The starting design is a 93-residue minibinder that lays two helices across helices and loops of its target, 5-carboxymethyl-2-hydroxymuconate isomerase from Alphaproteobacteria.

Starting binder: HSRMERIQQIIRDYQQKAREIFERAGRMFEFAVKNRVERLMRNLRERGGGEGARQAIREFQRNMRSFLERFPRMLDVRMMTLFESFMRQLAAQ

Target: MPQADLYVTADQNIPGAEMLAAIEDVIAGFDSGAGACKGRLHVIEVYHHSHVLLRLSMLPKDYRDGDYAKELGKRLAEAIRPCGVSPCAMGVNITFDLVNYTSTPL

Folding the sequences together gives this model.
Amino acid sequence: MPQADLYVTADQNIPGAEMLAAIEDVIAGFDSGAGACKGRLHVIEVYHHSHVLLRLSMLPKDYRDGDYAKELGKRLAEAIRPCGVSPCAMGVNITFDLVNYTSTPL
Amino acid sequence: HSRMERIQQIIRDYQQKAREIFERAGRMFEFAVKNRVERLMRNLRERGGGEGARQAIREFQRNMRSFLERFPRMLDVRMMTLFESFMRQLAAQ
């Protein structure tokens, strides 16, 4: 049940649905133990620097170590890099902190 | 369900996801090109001729080249990651 939050400054015009699909597919393909990732886009109206930030929150597991995070982060960065127009910083931050997450259908 | 039915579903799922990647990549490509062209046209209108125009064209060329270099890498990462998942699913059968 990874949670993906994609933050994009308002000066960037990006194909949000395609970007989120790319993020979610890379996670699902990379880790068979990941459930359905829920991704969302945040358009940031107040900022000093043009940027794209992906924050990914995942449940900790023994195999989700530093090498795991490094490789997944690399793949996610490559999957979303074409979307922004320079100058624009891009970052991917993966945390294993989704320990108290409750999910239920409406 | 039989093993063969599970394998057939894994194959159909892979084929569908691969098709979706290419379709979405096509939309990303069109969007990215259009966005860069529109940005160029705005900059040309706002900056006028001379050095302002030359700067706008150089920025467009830089951004377009960067996109064309990055786009195949994006597609490669997505397709290879999907293929790895497909192979793992088959191996588990």
């Amino acid at each position: 049940m990874p949670q993906a939050d994609l933050y994009v400054t308002a000066d960037q015009n990006i194909p949000g649905a395609e970007m989120l699909a790319a993020i979610e597919d890379v996670i699902a393909g990379f880790d068979s133990g990941a459930g359905a990732c829920k991704g969302r886009l945040h358009v940031i109206e107040v900022y000093h620097h043009s940027h794209v930030l992906l924050r990914l929150s995942m449940l900790p597991k023994d195999y989700r170590d530093g090498d795991y995070a490094k490789e997944l982060g690399k793949r996610l960065a490559e999957a979303i890099r074409p979307c922004g127009v320079s100058p624009c910083a891009m970052g991917v931050n993966i945390t294993f902190d989704l320990v108290n997450y409750t999910s239920t259908p409406l | 369900h039989s093993r063969m039915e599970r394998i057939q579903q894994i194959i159909r799922d892979y084929q569908q996801k691969a098709r979706e990647i290419f379709e979405r990549a096509g939309r990303m490509f069109e969007f990215a090109v259009k966005n860069r062209v529109e940005r160029l046209m705005r900059n040309l209108r706002e900056r006028g001729g001379g050095e302002g125009a030359r700067q706008a064209i150089r920025e467009f060329q830089r951004n377009m080249r960067s996109f064309l270099e990055r786009f195949p890498r994006m597609l490669d990462v997505r397709m290879m990651t999907l293929f790895e998942s497909f192979m793992r699913q088959l191996a588990a059968q």

Nothing here is measured: structures and outcomes alike are computed predictions. Each step alters the current lead, the best design so far, and its substitutions carry forward only if it improves on that design.

Is binding better after Arg36Pro and Arg70His, or not? Arg36, in the binder's first helix, hydrogen-bonds to the backbone of target Pro82 and Gly84 and touches Val85; Arg70, in the second, rests against target Arg81 and Pro82. It is predicted to be far worse. No reliable placement emerges, possibly because proline disrupts the helix.

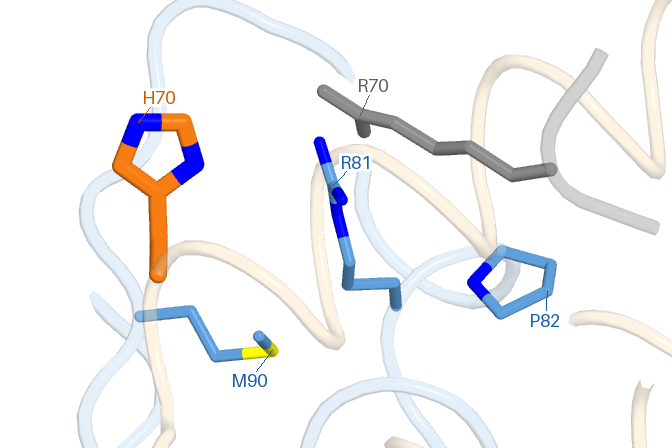
Arg70His, overlaid on the earlier pose near target Arg81 and Pro82, with the old side chain gray, the new orange and target residues blue. Only one of the repeated predictions is pictured each time, with dashes for its possible hydrogen bonds; the text follows the consensus of the predictions, so the two can differ.

How does Arg70Ala alone, beside target Arg81 and Pro82, affect recognition? Predicted recognition improves greatly, and this becomes the current lead. Alanine still touches both residues, so the likely gain is relief from repulsion between two arginines.

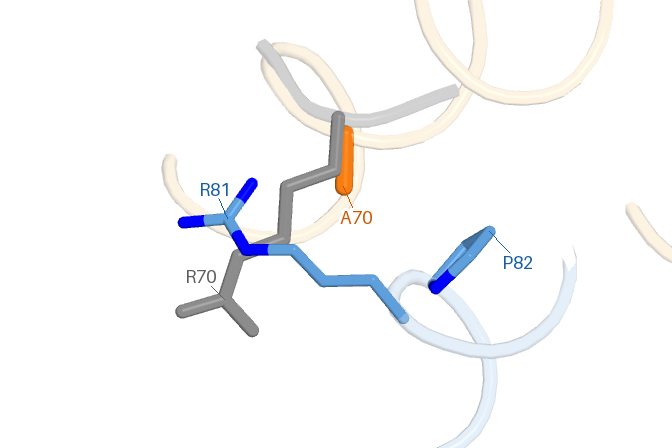
Arg70Ala beside target Arg81 and Pro82.

Should Arg78Asp with Glu84Gln be avoided? On the second helix, binder Arg78 touches target Ala22 and pairs with Asp25, while binder Glu84 pairs with target Arg75. Yes, predicted binding drops sharply. Aspartate only grazes the target, and glutamine hydrogen-bonds to Arg75. Losing two salt bridges may explain the drop, though their shares cannot be separated.

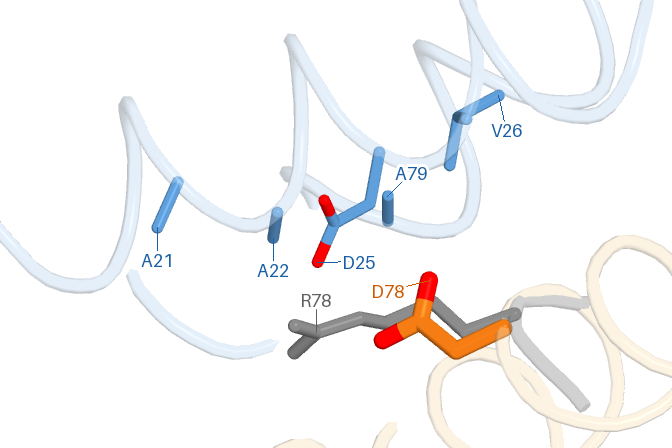
Arg78Asp near target Ala22, Asp25, Val26 and Ala79.

Arg36Glu with Val77Asp: good idea or bad for binding? Binder Arg36 holds the target backbone, and second-helix Val77 sits against target Arg75, Glu78 and Ala79. Bad idea; predicted binding falls steeply. The binder's placement becomes uncertain, but acids plausibly suit neither the backbone carbonyls nor target Glu78.

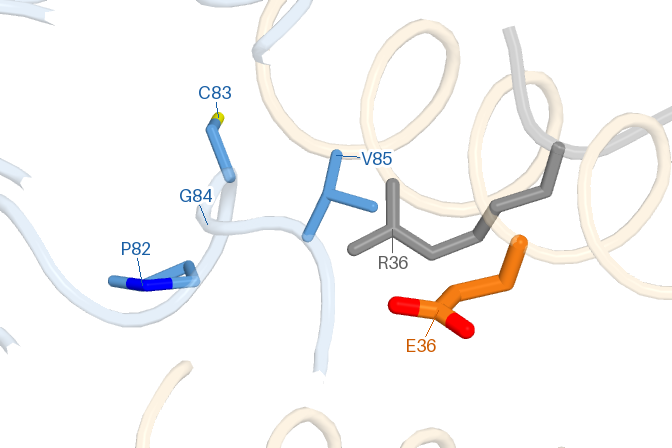
Arg36Glu near target Pro82, Gly84 and Val85.

Does the binder attach better after Arg36His, which replaces the arginine bonded to target Pro82 and Gly84? No, it is predicted to attach about as before. Histidine loses those bonds but still touches target Val85, and binder Asn35 gains a hydrogen bond to target Asn13, which may compensate.

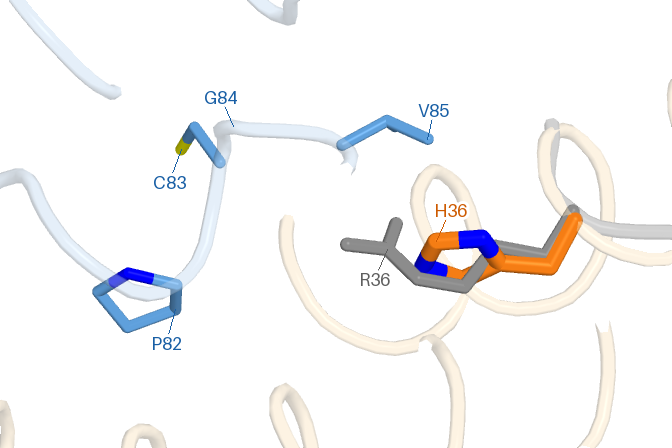
Arg36His near target Pro82, Gly84 and Val85.

Is binding better after Asn35Tyr and Arg78Lys? Binder Asn35 bonds to the backbone of target Asn13; binder Arg78 meets target Ala22 and Asp25. No, the prediction is far worse. Tyrosine keeps its bond, adds another to the backbone of target Asp11 and touches Asn13 and Val85. Lysine retains Ala22 but loses the salt bridge. That loss or the ring's bulk could matter, but the contacts do not settle it.

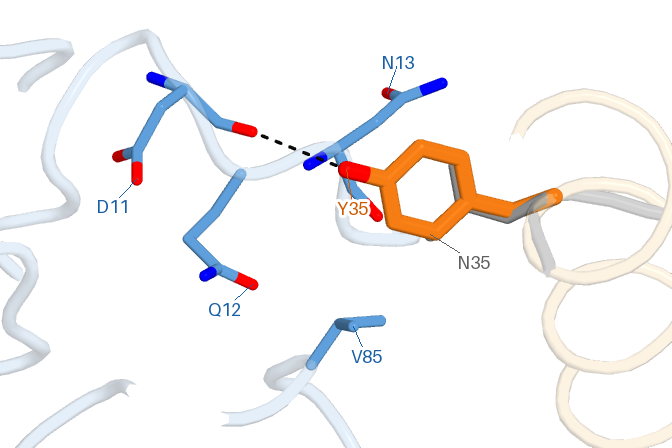
Asn35Tyr near target Asp11, Asn13 and Val85.

What does Arg36Trp do to recognition, given the arginine's hold on target Pro82, Gly84 and Val85? Predicted recognition suffers. Tryptophan merely brushes the loop, and binder Arg39 and Asn63 both lose target Val85. Since histidine is tolerated, bulk is a likelier cause than lost charge.

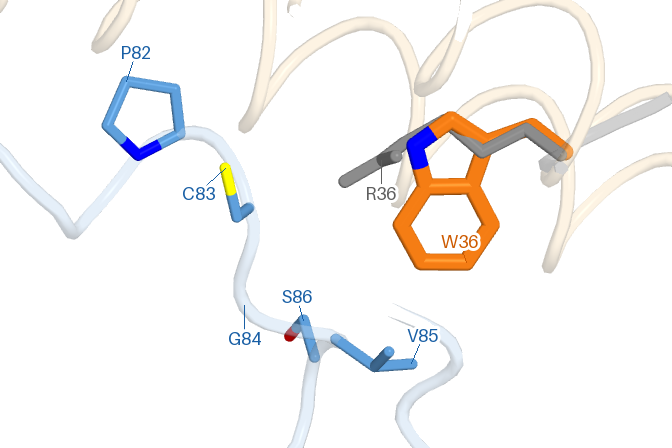
Arg36Trp near target Gly84, Val85 and Ser86.

Should Ser66Glu with Arg78Leu be avoided? Binder Ser66, on the second helix, has no consistent partner, while Arg78 touches target Ala22 and pairs with Asp25. No, the pair boosts predicted binding, and both join the current lead. Glutamate hydrogen-bonds to target Ser86, and leucine rests on Ala22 without the salt bridge. The new bond, a better nonpolar fit, or both may be responsible.

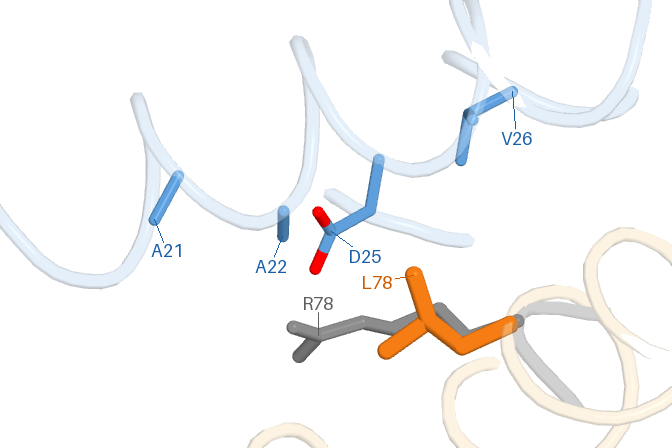
Arg78Leu near target Ala22, Asp25 and Val26.

Are Phe67Leu and Glu84Arg a good idea? Binder Phe67 lies against target Pro82, and binder Glu84 pairs with target Arg75. A bad one; computed binding drops heavily. Leucine still reaches Pro82, but the new arginine faces a like charge, and binder Thr81 and Ser85 lose some packing. Repulsion is a plausible cause, though the missing ring may contribute.

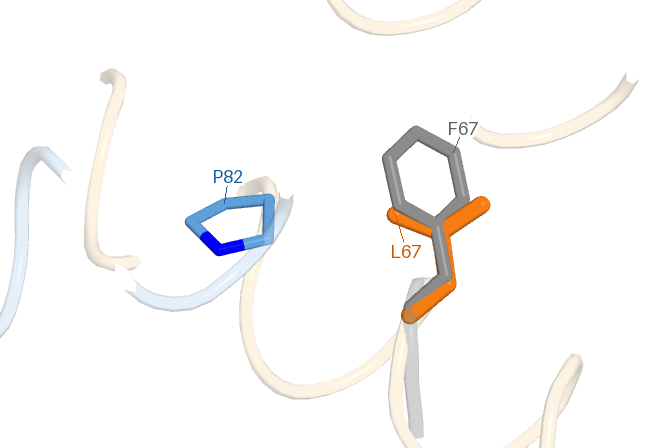
Phe67Leu beside target Pro82.

Does the binder attach better after Val77Lys, where valine nestles against target Arg75 and Glu78? No, it is predicted to attach far less well. Lysine forms a salt bridge with Glu78 but also approaches Arg75. Repulsion and the cost of partly burying a charge probably outweigh the new pairing.

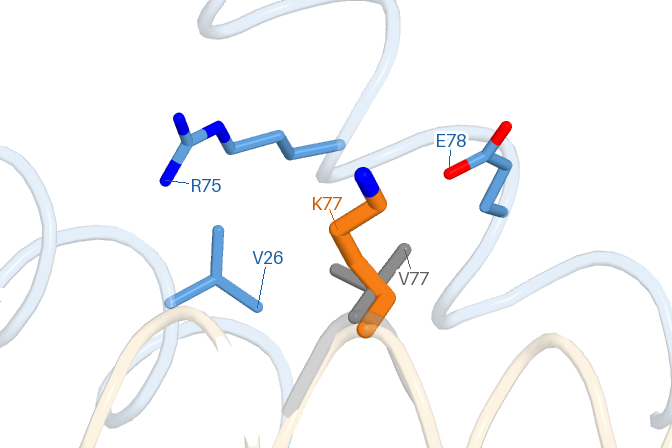
Val77Lys near target Arg75 and Glu78.

Is binding better after Asn63His and Ala70Leu, or not? Second-helix Asn63 touches target Val85, and binder Ala70 touches target Arg81 and Pro82. Not better; the prediction is essentially unchanged. Those contacts persist, and histidine adds a bond to the backbone of target Ser86. Position 70 appears to have room for a larger uncharged residue.

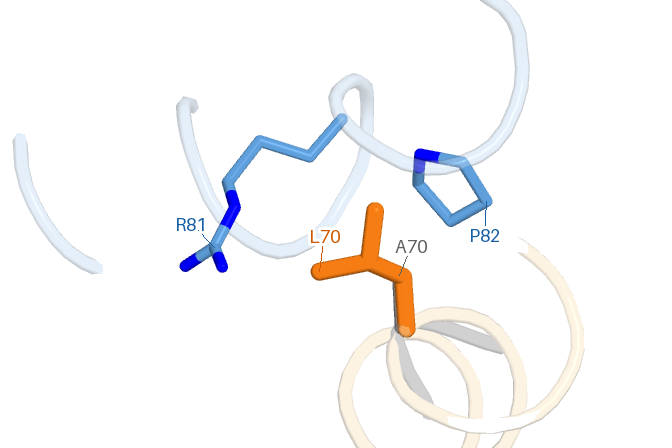
Ala70Leu beside target Arg81 and Pro82.

How do Asn63Leu and Glu66Ser affect recognition, when the old residues touch target Val85 and bond to Ser86, respectively? Modelled recognition suffers. Leucine keeps Val85, but serine scarcely reaches Ser86, and binder Arg39 loses its packing. This suggests the glutamate's bond is useful, although it is not tested alone.

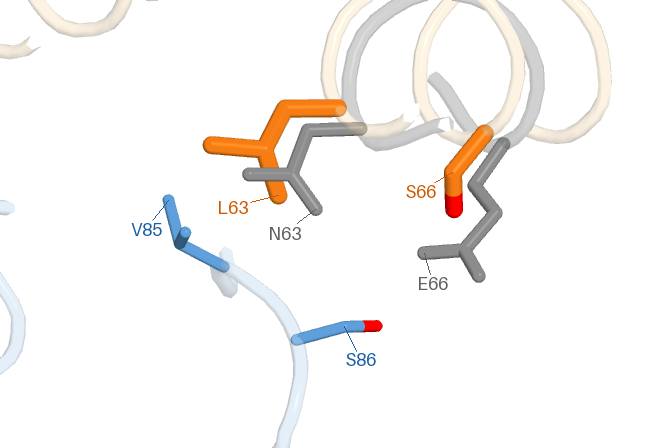
Asn63Leu and Glu66Ser beside target Val85 and Ser86.

Should Phe31Ser with Arg88Tyr be avoided? First-helix Phe31 covers target Asn13, Ile14 and Pro15; second-helix Arg88 bonds to the backbone of target Gly29. Yes, predicted binding drops. Serine reaches only Pro15, and tyrosine trades the bond for contact with target Ser32. Either loss could be responsible.

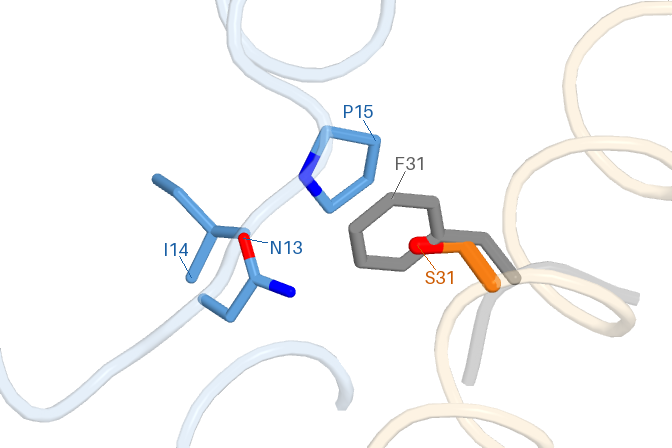
Phe31Ser beside target Asn13, Ile14 and Pro15.

Met74Ile, where the second helix presses on target Ala79 and Pro82: good idea or bad? Bad; expected binding falls a long way. Isoleucine touches the same residues, so the contacts offer no explanation. Its branch near the backbone may fit poorly where flexible methionine can adapt.

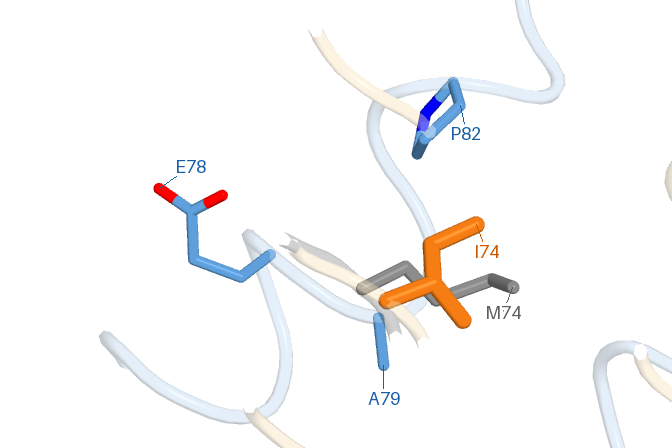
Met74Ile near target Ala79 and Pro82.

Does the binder attach better after Met74Val and Arg88Asn? The methionine lies on target Ala79 and Pro82, and the arginine bonds to target Gly29. No, predicted attachment is far weaker. Valine keeps both neighbours, while asparagine makes no lasting contact. Valine branches like isoleucine and may share its difficulty, though the lost bond could also count.

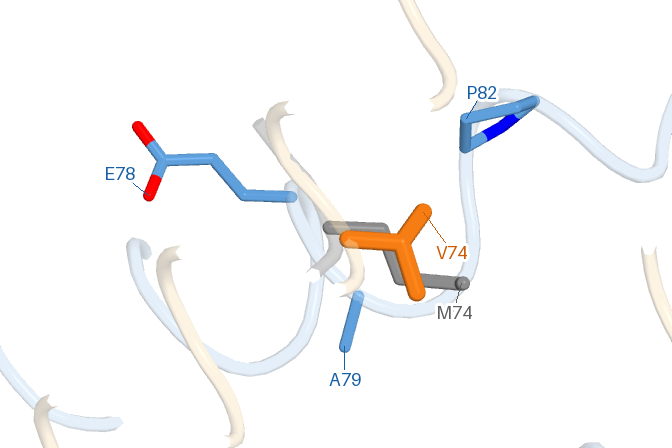
Met74Val near target Ala79 and Pro82.

Is binding better after Arg39Met, where the first helix leans on target Val85? No, it is predicted to stay about the same. Methionine also touches Val85, although binder Asn35 loses its backbone bond. The arginine probably contributes through its hydrocarbon stem more than its charge.

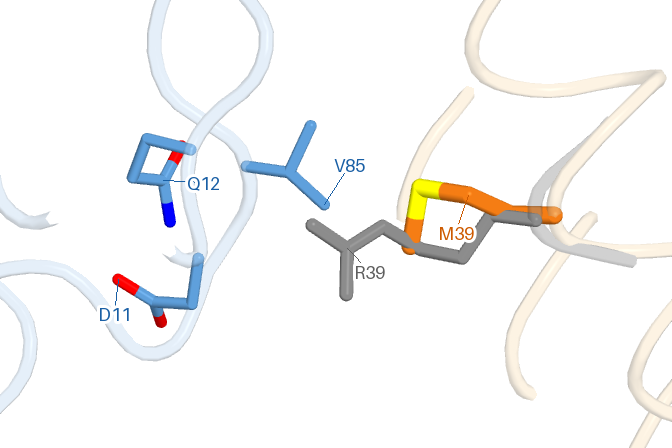
Arg39Met near target Asp11, Gln12 and Val85.

What is the effect on recognition of Leu78Phe, where leucine rests on target Ala22? Predicted recognition looks essentially the same. The ring additionally reaches target Val26 and Ala79, so this nonpolar patch seems to accept extra bulk without rewarding it.

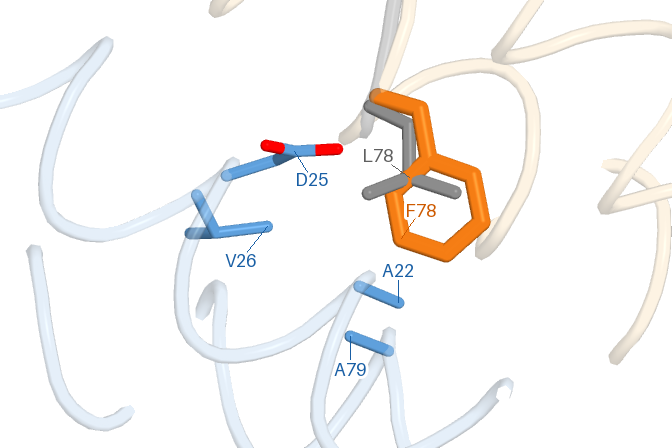
Leu78Phe near target Ala22, Val26 and Ala79.

Should Phe31His be avoided, given that phenylalanine spans target Asn13, Ile14 and Pro15? Not necessarily; it is predicted to be neutral. Histidine covers all three, suggesting that a flat ring matters more here than strong hydrophobicity.

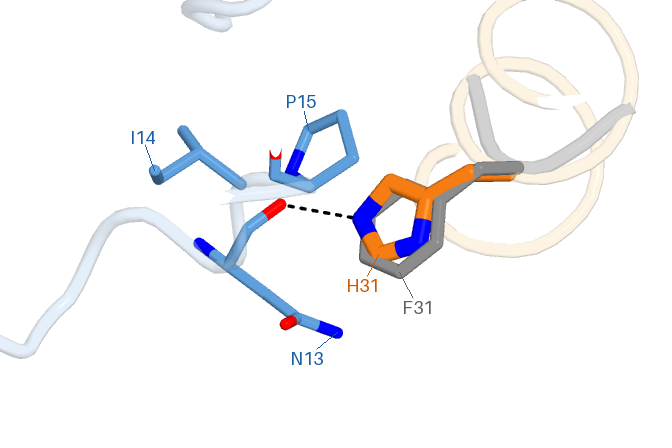
Phe31His beside target Asn13, Ile14 and Pro15.

The best design overall carries Ser66Glu, Arg70Ala and Arg78Leu. Its interface is confidently modelled, and it is predicted to bind far better than the start.

Final binder: HSRMERIQQIIRDYQQKAREIFERAGRMFEFAVKNRVERLMRNLRERGGGEGARQAIREFQRNMREFLEAFPRMLDVLMMTLFESFMRQLAAQ

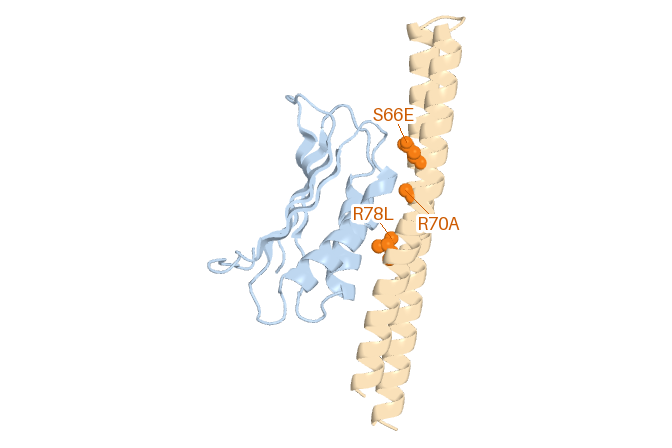
The final complex, with the target pale blue, the binder pale orange and the substituted side chains as orange spheres.

The predictions favor an uncharged residue at binder position 70, opposite target Arg81, and alanine is enough. Along the same helix they favor methionine at 74 against target Ala79 and Pro82, and valine at 77 between target Arg75 and Glu78. Paired substitutions suggest, less firmly, glutamate at 84 for target Arg75, glutamate at 66 for target Ser86, and a nonpolar residue at 78 over target Ala22, where leucine and phenylalanine serve about equally.

On the binder's first helix, they favor a ring at 31 over the target loop from Asn13 to Pro15, and accept arginine or histidine at 36 and arginine or methionine at 39, both beside target Val85. They argue against positive charges close to target Arg75 or Arg81, side chains branched near the backbone at binder position 74, and tryptophan at 36. Proline or glutamate at 36 and aspartate at 77 or 78 also look risky, though each appears only alongside another substitution.